Substitutions in a nanobody modeled against a response regulator receiver protein

The starting design is a 116-residue nanobody (VHH) that sits with all three complementarity-determining regions (CDRs) against its target, a response regulator receiver protein from the Terrabacteria group. All structures and effects on binding are computed, and none has been tested experimentally. Residues are numbered sequentially along each chain, without an antibody numbering scheme.

Target sequence: MNRKILIVDDEEDVRAIAKLGLEMAAGWNVLTASSGQEALKVAATHKPDVILLDMMMPDMDGRATLQQLKANPATKKIPVILLTAKLQQSDRESFTDMDVAAIFAKPFRPLKLAEQINEVLVAL

Starting design: QVQLVESGGGLVQPRGSLRLSCAASGFDIFFAGMSWYRQAPGKEREMVSTILSTGDLTNYSDSVKGRFTISRDNAKNTVYLHMNSLKPEDTAVYYCNAYYGDEEPWGQGTQVTVSS

A model of the two together, with the target as the first chain:
């Protein structure tokens, strides 16, 4: 109901519009991180209910970030939802065996994002 | 252009079984959350079942738990609703829906009628 969400994306406009959409649609507490390294610190400190994690980031990509989140006892139980623009059939293999709750395609609808996230959380 | 087409509806006797199919085109359901909804005459459309993009997590309304099973076949780009132990109360138009990026396609629906 009143959830704490961490959005991880290196693009400021993506973080801003996702944060605004979640706040407007659901009134959720939205945290942001602009890199995988920042995400690790924010997640360990604030313990969000869910992490929305971009796959393509320049310094520490989404796969590397996920691996470290799942290796750390403080954050390993936090469900992770991946965001990706890599939507080809050939891209499916890169997502196999990842410990994620769902994959969301980009672009996303900011005002519908909370509904999509909630569907993931209630299915856990 | 993204599209969902339902099929498999029909007339069935109580306690019978039916399988609905939802064929997707224009997008890959691997990357989508897929849902079944239904609407009986004079009632609001209600969620029946959802399957997440990974295919591991599912959710069901209380009225269908234990009787219906949602599944997907990514190779055929198709989602299924396996309906068992059908009741007259299950009579409705069944709709397939997806969340795929900024698209939210709906099918036109398939009628399921459970005779008394």
């Amino acid at each position: 109901m009143n959830r704490k969400i961490l959005i991880v994306d290196d693009e400021e406009d993506v973080r801003a519009i996702a944060k605004l959409g979640l706040e407007m649609a659901a009134g959720w507490n939205v945290l942001t991180a602009s890199s995988g390294q920042e995400a690790l610190k924010v997640a360990a400190t604030h313990k969000p209910d869910v992490i929305l994690l971009d796959m393509m980031m320049p310094d520490m990509d989404g796969r590397a970030t996920l691996q470290q989140l799942k290796a750390n006892p403080a954050t390993k139980k936090i469900p992770v939802i991946l965001l990706t623009a890599k939507l080809q059939q050939s891209d499916r293999e890169s997502f196999t065996d990842m410990d994620v709750a769902a994959i969301f395609a980009k672009p996303f609808r900011p005002l519908k994002l909370a509904e999509q996230i909630n569907e993931v959380l209630v299915a856990l | 252009q993204v599209q969902l087409v339902e099929s498999g509806g029909g007339l069935v006797q109580p306690r019978g079984s039916l399988r609905l199919s939802c064929a997707a085109s224009g997008f890959d359901i691997f990357f989508a959350g897929m849902s079944w909804y239904r609407q009986a005459p004079g009632k609001e459309r209600e969620m029946v079942s959802t399957i997440l993009s990974t295919g591991d997590l599912t959710n069901y309304s209380d009225s269908v738990k234990g009787r219906f099973t949602i599944s997907r076949d990514n190779a055929k780009n198709t989602v299924y609703l396996h309906m068992n132990s059908l009741k007259p109360e299950d009579t409705a138009v069944y709709y397939c829906n997806a969340y795929y990026g900024d698209e939210e396609p709906w099918g036109q629906g398939t009628q399921v009628t459970v005779s008394s």

In CDR1, the binder's D28 forms a salt bridge with target R92, while F30 and F31 together cover target L87, R92, F95 and I103. CDR2 lies along the target strand carrying A102 and I103 and reaches V120 and L124. In CDR3, Y99 meets target E115 and Q116, Y100 rests on target L87 and A105, D102 lies against the target's P107 loop, and E104 pairs with target R109 and K112. Every substitution below is in the binder.

The first variant combines T54P in CDR2 with Y100F in CDR3, and is predicted to bind more strongly than the starting design. T54 touches only target A102, whereas proline also reaches V100 and I103, and the neighboring binder residue S53 now forms a backbone-to-backbone hydrogen bond with I103. F100 keeps the tyrosine's contacts with target L87 and A105. Both substitutions remove a hydroxyl from nonpolar surroundings, which may explain the gain, and both are carried forward.

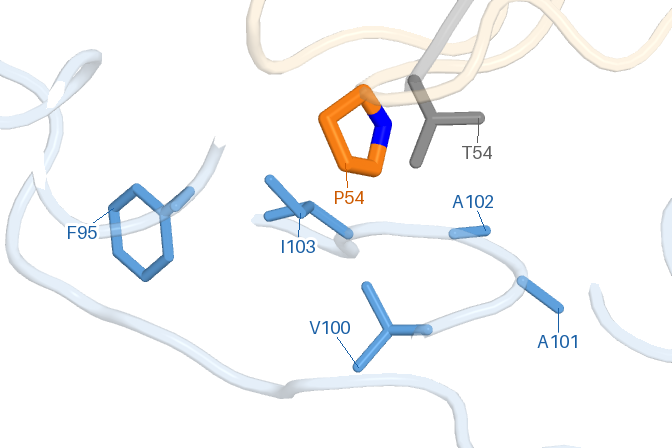
T54P near target V100, A102 and I103, with the old side chain in gray, the new one in orange and target residues in blue. These views use one predicted model apiece and draw its polar contacts as dashes; only those that persist from model to model count as bonds in the text.

With F31K and E104I, predicted binding weakens sharply. The variant cannot be placed reliably on the target, so its contacts are unknown. It replaces a ring lying against target L87, Q88, R92 and F95 with a positive charge, and removes the binder's salt bridge to target R109. Either change could be responsible.

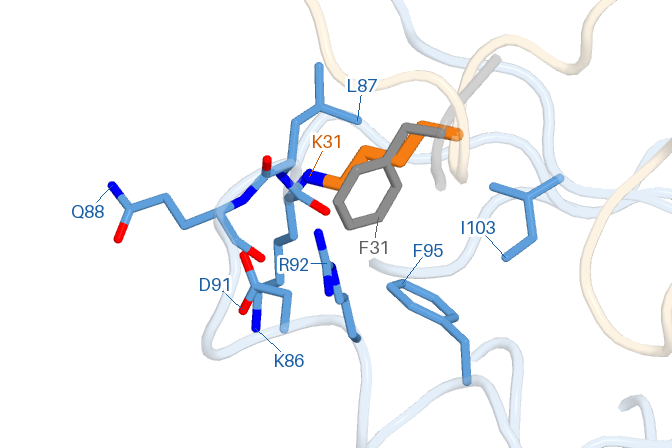
F31K near target L87, R92 and F95, with the variant laid onto the earlier design's pose.

For the variant with Y99W and D102L, both in CDR3, we expect stronger binding than for the best design so far. Tryptophan gives up the tyrosine's hydrogen bond to target E115 and its contact with R109, but stays against Q116 and E119. Leucine retains the aspartate's backbone hydrogen bond to target P107 and its contacts with P107 and R109, and adds F108. A nonpolar side chain plausibly suits the proline and phenylalanine of this loop. The pair is kept.

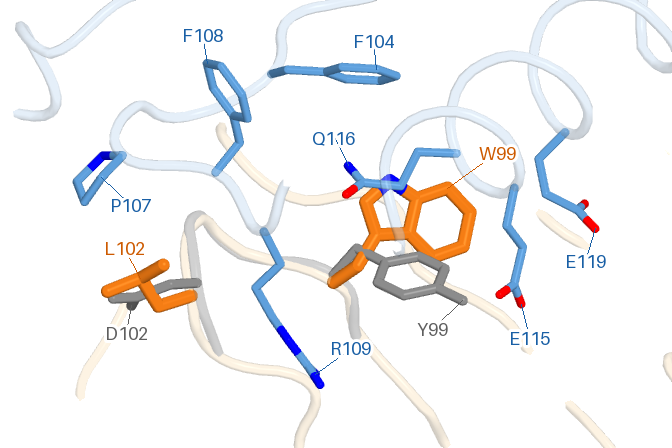
Y99W and D102L with target P107, F108, R109, Q116 and E119.

The next variant carries D28Y and P54I, and is predicted to bind more weakly than the best design so far. Tyrosine touches target Q88 and Q89 but loses the salt bridge to R92. Isoleucine keeps the proline's contacts and adds target F95, yet the backbone pairing between binder S53 and target I103 disappears. The added contacts apparently do not make up for the lost polar bonds.

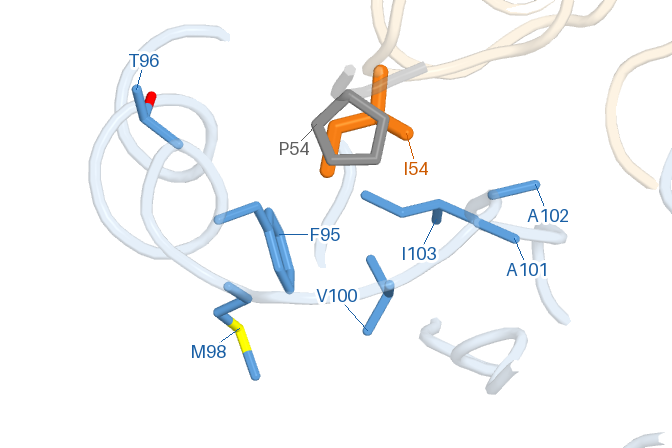
P54I beside target F95, V100, A102 and I103.

With P54V and F100M, modeled binding weakens. Valine touches only target I103, losing V100 and A102, and methionine leaves target L87 and only grazes A105. The backbone pairings of binder S53 with target I103 and binder L102 with target P107 are also lost, although S53 forms another hydrogen bond to I103. Both proline replacements coincide with disrupted S53 pairing, suggesting that the rigid ring helps hold CDR2 against the strand.

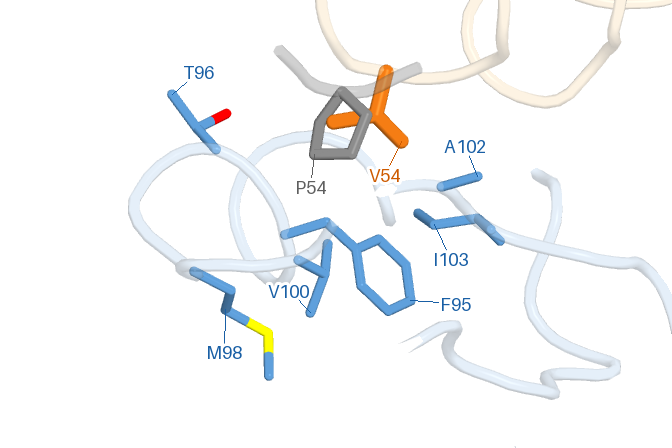
P54V beside target V100, A102 and I103.

For F30M with L102I, we expect weaker binding than for the best design so far. Methionine stays against target R92 and F95 but does not reach I103 as the phenylalanine does. Isoleucine preserves the leucine's contacts and adds a backbone hydrogen bond to target R109, while the salt bridge from binder E104 to R109 is lost. The deficit could arise at either site.

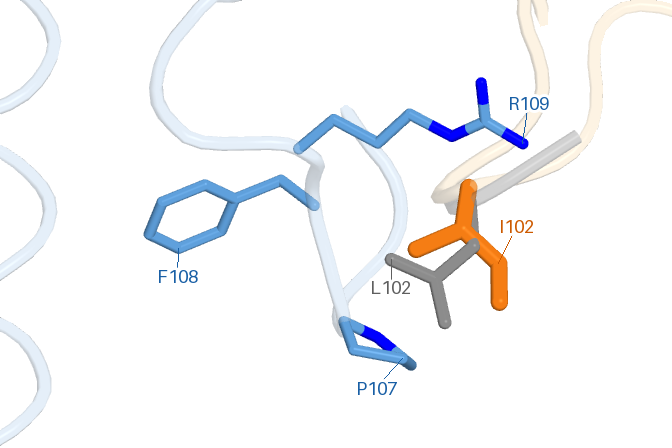
L102I against target P107, F108 and R109.

A variant combining F31W and S53R is predicted to bind far more weakly than the best design so far. Tryptophan keeps target L87, R92 and F95, adds T84, D91 and I103, and hydrogen bonds to the L87 backbone. However, binder F30 loses target F95 and I103, and binder F100 loses L87. Arginine makes only marginal contact with the target strand and lacks the serine's backbone pairing. The larger side chains may gain their own contacts at the expense of the surrounding fit.

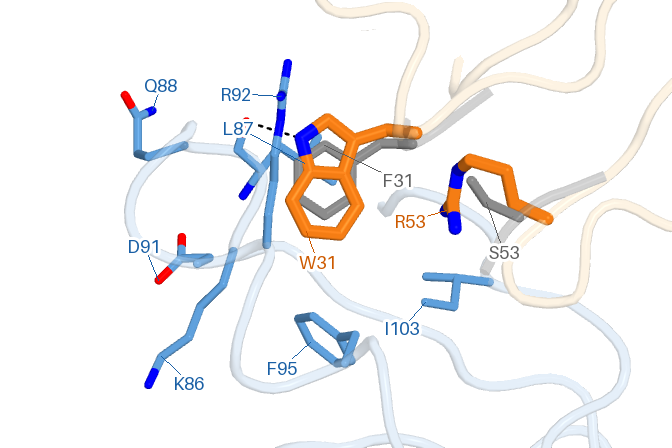
F31W and S53R, shown with target L87, D91, R92, F95 and I103.

With F31L and L57I, predicted binding drops steeply. L31 retains only target L87, losing R92 and F95, and binder F100 loses L87. The backbone bond from binder L102 to target P107 also goes. In CDR2, I57 keeps target A123 and L124 and adds A101. The contacts therefore point toward position 31, where leucine lacks the flat face that a ring presents to arginine and phenylalanine.

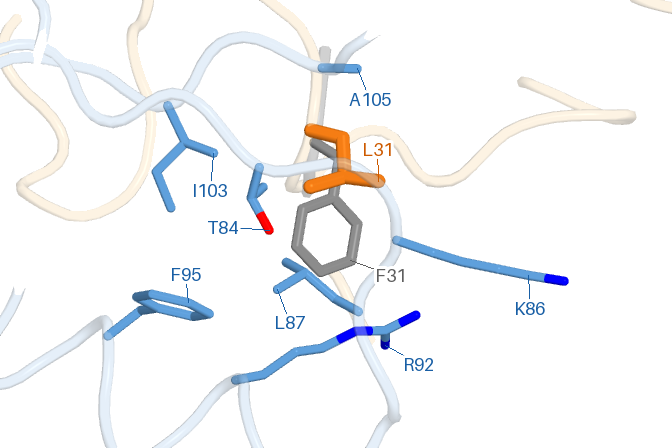
F31L near target L87, R92 and F95.

For D28M with T50N, we expect much weaker binding than for the best design so far. Methionine, like tyrosine earlier, lies against target Q88 and Q89 and cannot form the R92 salt bridge. In CDR2, T50 hydrogen bonds to target E119, whereas asparagine scarcely reaches it. Binder L102 also loses its backbone bond to target P107. New hydrogen bonds from binder S53 and N59 apparently do not compensate.

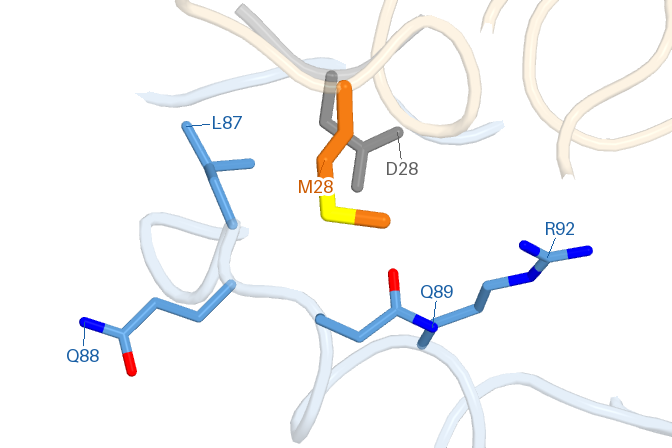
D28M near target Q88, Q89 and R92.

The variant with F30L and L102Y is predicted to bind far more weakly than the best design so far. L30 keeps target R92 and F95 but, like methionine, misses I103. Y102 still covers target P107, F108 and R109, but exchanges the backbone bond to P107 for one to R109, and binder E104 loses its salt bridge there. The bulky ring may shift CDR3, although its effect cannot be separated from that of F30L.

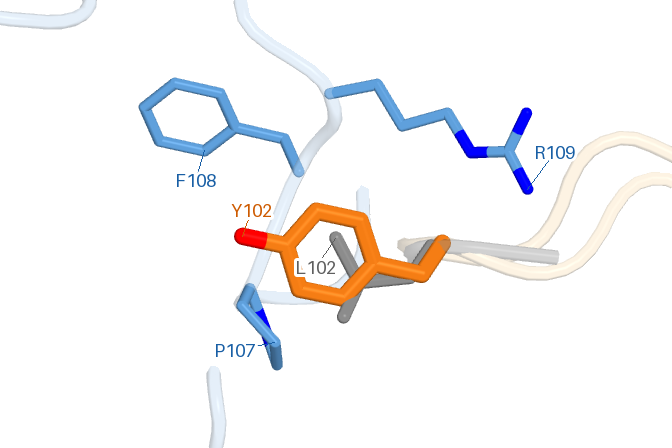
L102Y against target P107, F108 and R109.

With D28E and F100L, predicted binding holds roughly steady, and the best design so far is retained. Glutamate preserves the salt bridge to target R92 and adds contact with Q89, consistent with charge mattering more than length here. Leucine only brushes target L87 and A105, so close contact from binder position 100 appears dispensable, unless D28E offsets its loss.

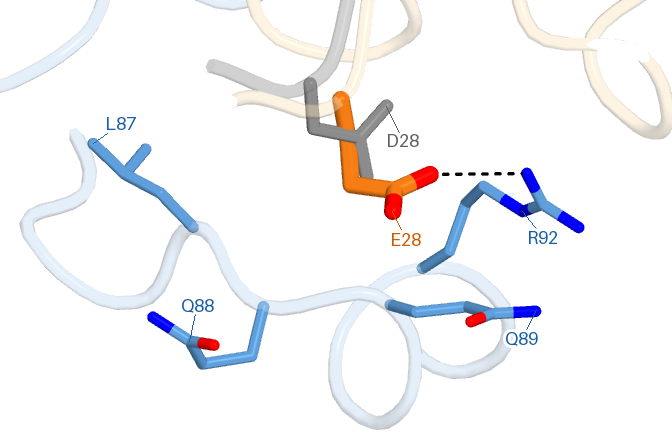
D28E near target Q89 and R92.

For F31L with L102Q, we expect far weaker binding than for the best design so far. L31 again keeps only target L87, and binder F100 again loses that residue. Glutamine maintains the backbone bond to target P107 but no longer touches F108. The recurrence of the same losses with a different accompanying substitution strengthens the case against leucine at position 31.

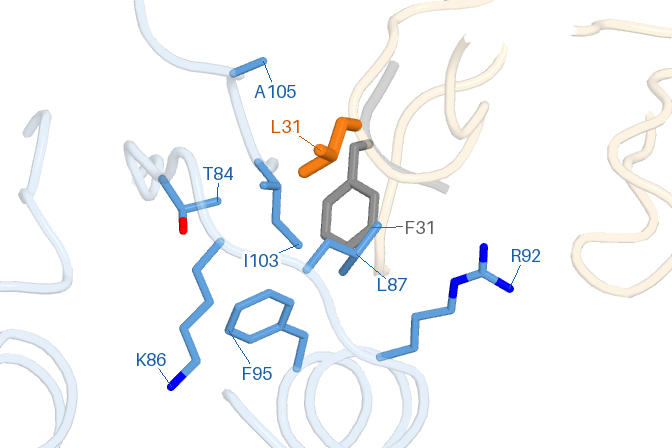
F31L with target L87, R92, F95 and I103.

A variant carrying F31H and T50N is predicted to bind far more weakly than the best design so far. Modeling yields no dependable placement, so there are no new contacts to examine. Histidine is smaller and more polar than phenylalanine and may suit target L87 and F95 poorly. T50N, which earlier lost the hydrogen bond to target E119, may also contribute.

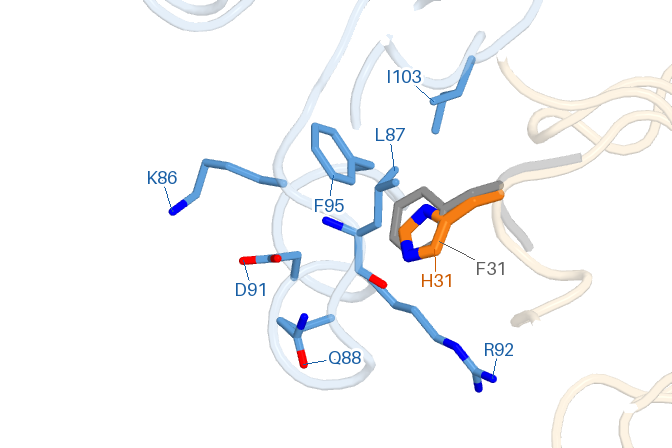
F31H near target L87, R92 and F95, with the variant superimposed on the earlier design's pose.

With G55K and N59Y, both in CDR2, predicted binding improves. G55 has no steady contact with the target, whereas lysine forms a salt bridge with target D99. Tyrosine extends the asparagine's contact with target A123 to V122, covering more of the nonpolar end of that helix. Binder W99 also gains a hydrogen bond to target E119, and framework residue M47 comes against it. Both substitutions plausibly help, and both are carried forward.

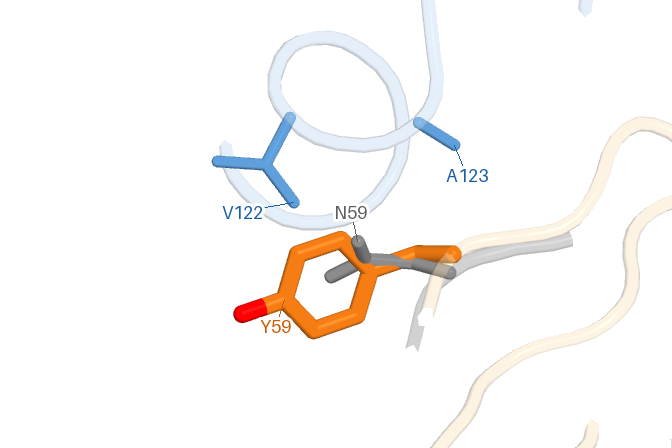
N59Y against target V122 and A123.

For S53M with W99F, we expect binding on par with the best design so far, which stays unchanged. Methionine preserves the backbone pairing with target I103, so that bond does not require serine. Phenylalanine keeps the tryptophan's contacts with target K112, E115, Q116 and E119 but cannot hydrogen bond to E119. Aromatic coverage of this helix may matter more than that bond.

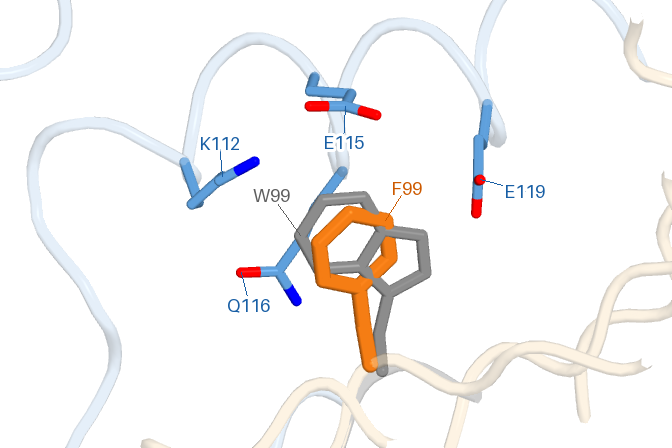
W99F beside target K112, E115, Q116 and E119.

The variant combining F100E and G101L in CDR3 is predicted to bind far more weakly than the best design so far. Glutamate loses target L87, though it touches target F104 and A105 and hydrogen bonds to the A105 backbone. L101 only skims target R109, adding nothing over glycine. Placing a charge on a nonpolar surface may be costly, as may losing glycine's backbone freedom.

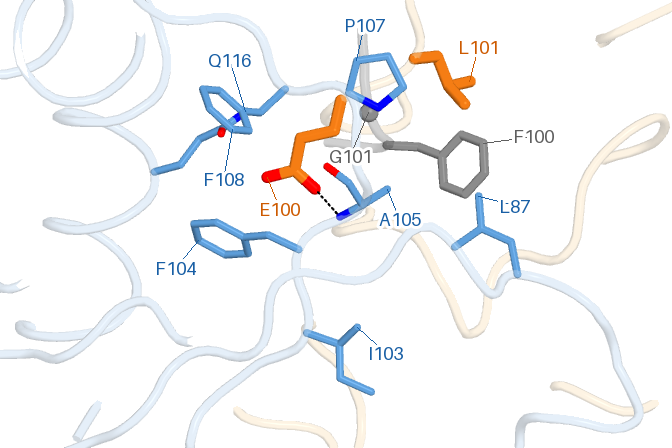
F100E and G101L near target L87, F104, A105 and P107.

With L57I and Y59M, modeled binding weakens. Isoleucine still touches target A101, A123 and L124, and methionine still touches target V122 and A123. Binder M47 loses target E119, while binder N74 gains a backbone hydrogen bond to target R92. These small differences do not clearly explain the result.

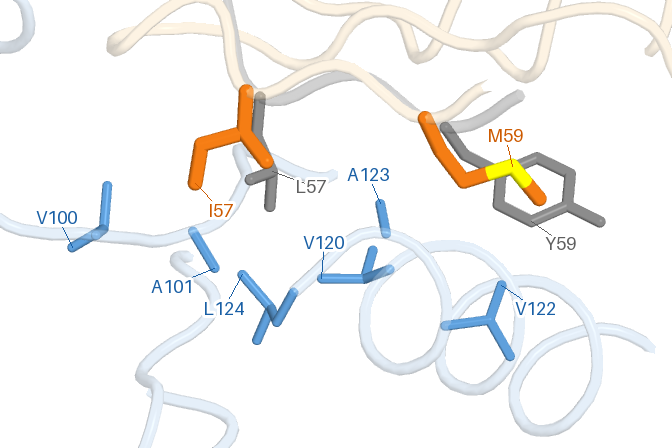
L57I and Y59M with target A101, V122, A123 and L124.

The best design overall is the G55K and N59Y variant, which also carries T54P, Y99W, Y100F and D102L. It is predicted to bind far more strongly than the starting design, and its interface is modeled with confidence.

Final design: QVQLVESGGGLVQPRGSLRLSCAASGFDIFFAGMSWYRQAPGKEREMVSTILSPKDLTYYSDSVKGRFTISRDNAKNTVYLHMNSLKPEDTAVYYCNAWFGLEEPWGQGTQVTVSS

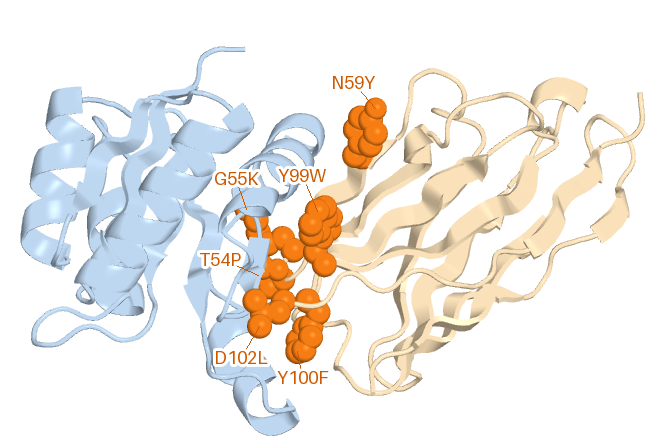
The whole final complex, with the target in pale blue, the binder in pale orange and side chains that differ from the start as orange spheres.

Because substitutions come in pairs, preferences at single positions remain inferences. In CDR1, the predictions favor phenylalanines at 30 and 31 over target L87, R92, F95 and I103, with an acidic residue at 28 to pair with R92. In CDR2, they favor backbone pairing from position 53 to target I103, proline at 54, lysine at 55 facing target D99, and leucine at 57 with tyrosine at 59 over target V122 to L124. In CDR3, they favor an aromatic residue at 99 against the target helix from K112 to E119, phenylalanine or possibly leucine at 100, and leucine at 102 with its backbone bonded to target P107. E104 supplies salt bridges to target R109 and K112, despite lying near the like-charged E115.

The predictions argue most consistently against replacing binder F31, since every variant that does so fares far worse. They also disfavor variants with an uncharged residue at 28, asparagine at 50, arginine at 53, or glutamate at 100 alongside leucine at 101. Extra contacts alone do not ensure a predicted gain: the favored designs add nonpolar coverage and complementary charge while preserving the CDR1 rings and the backbone pairings.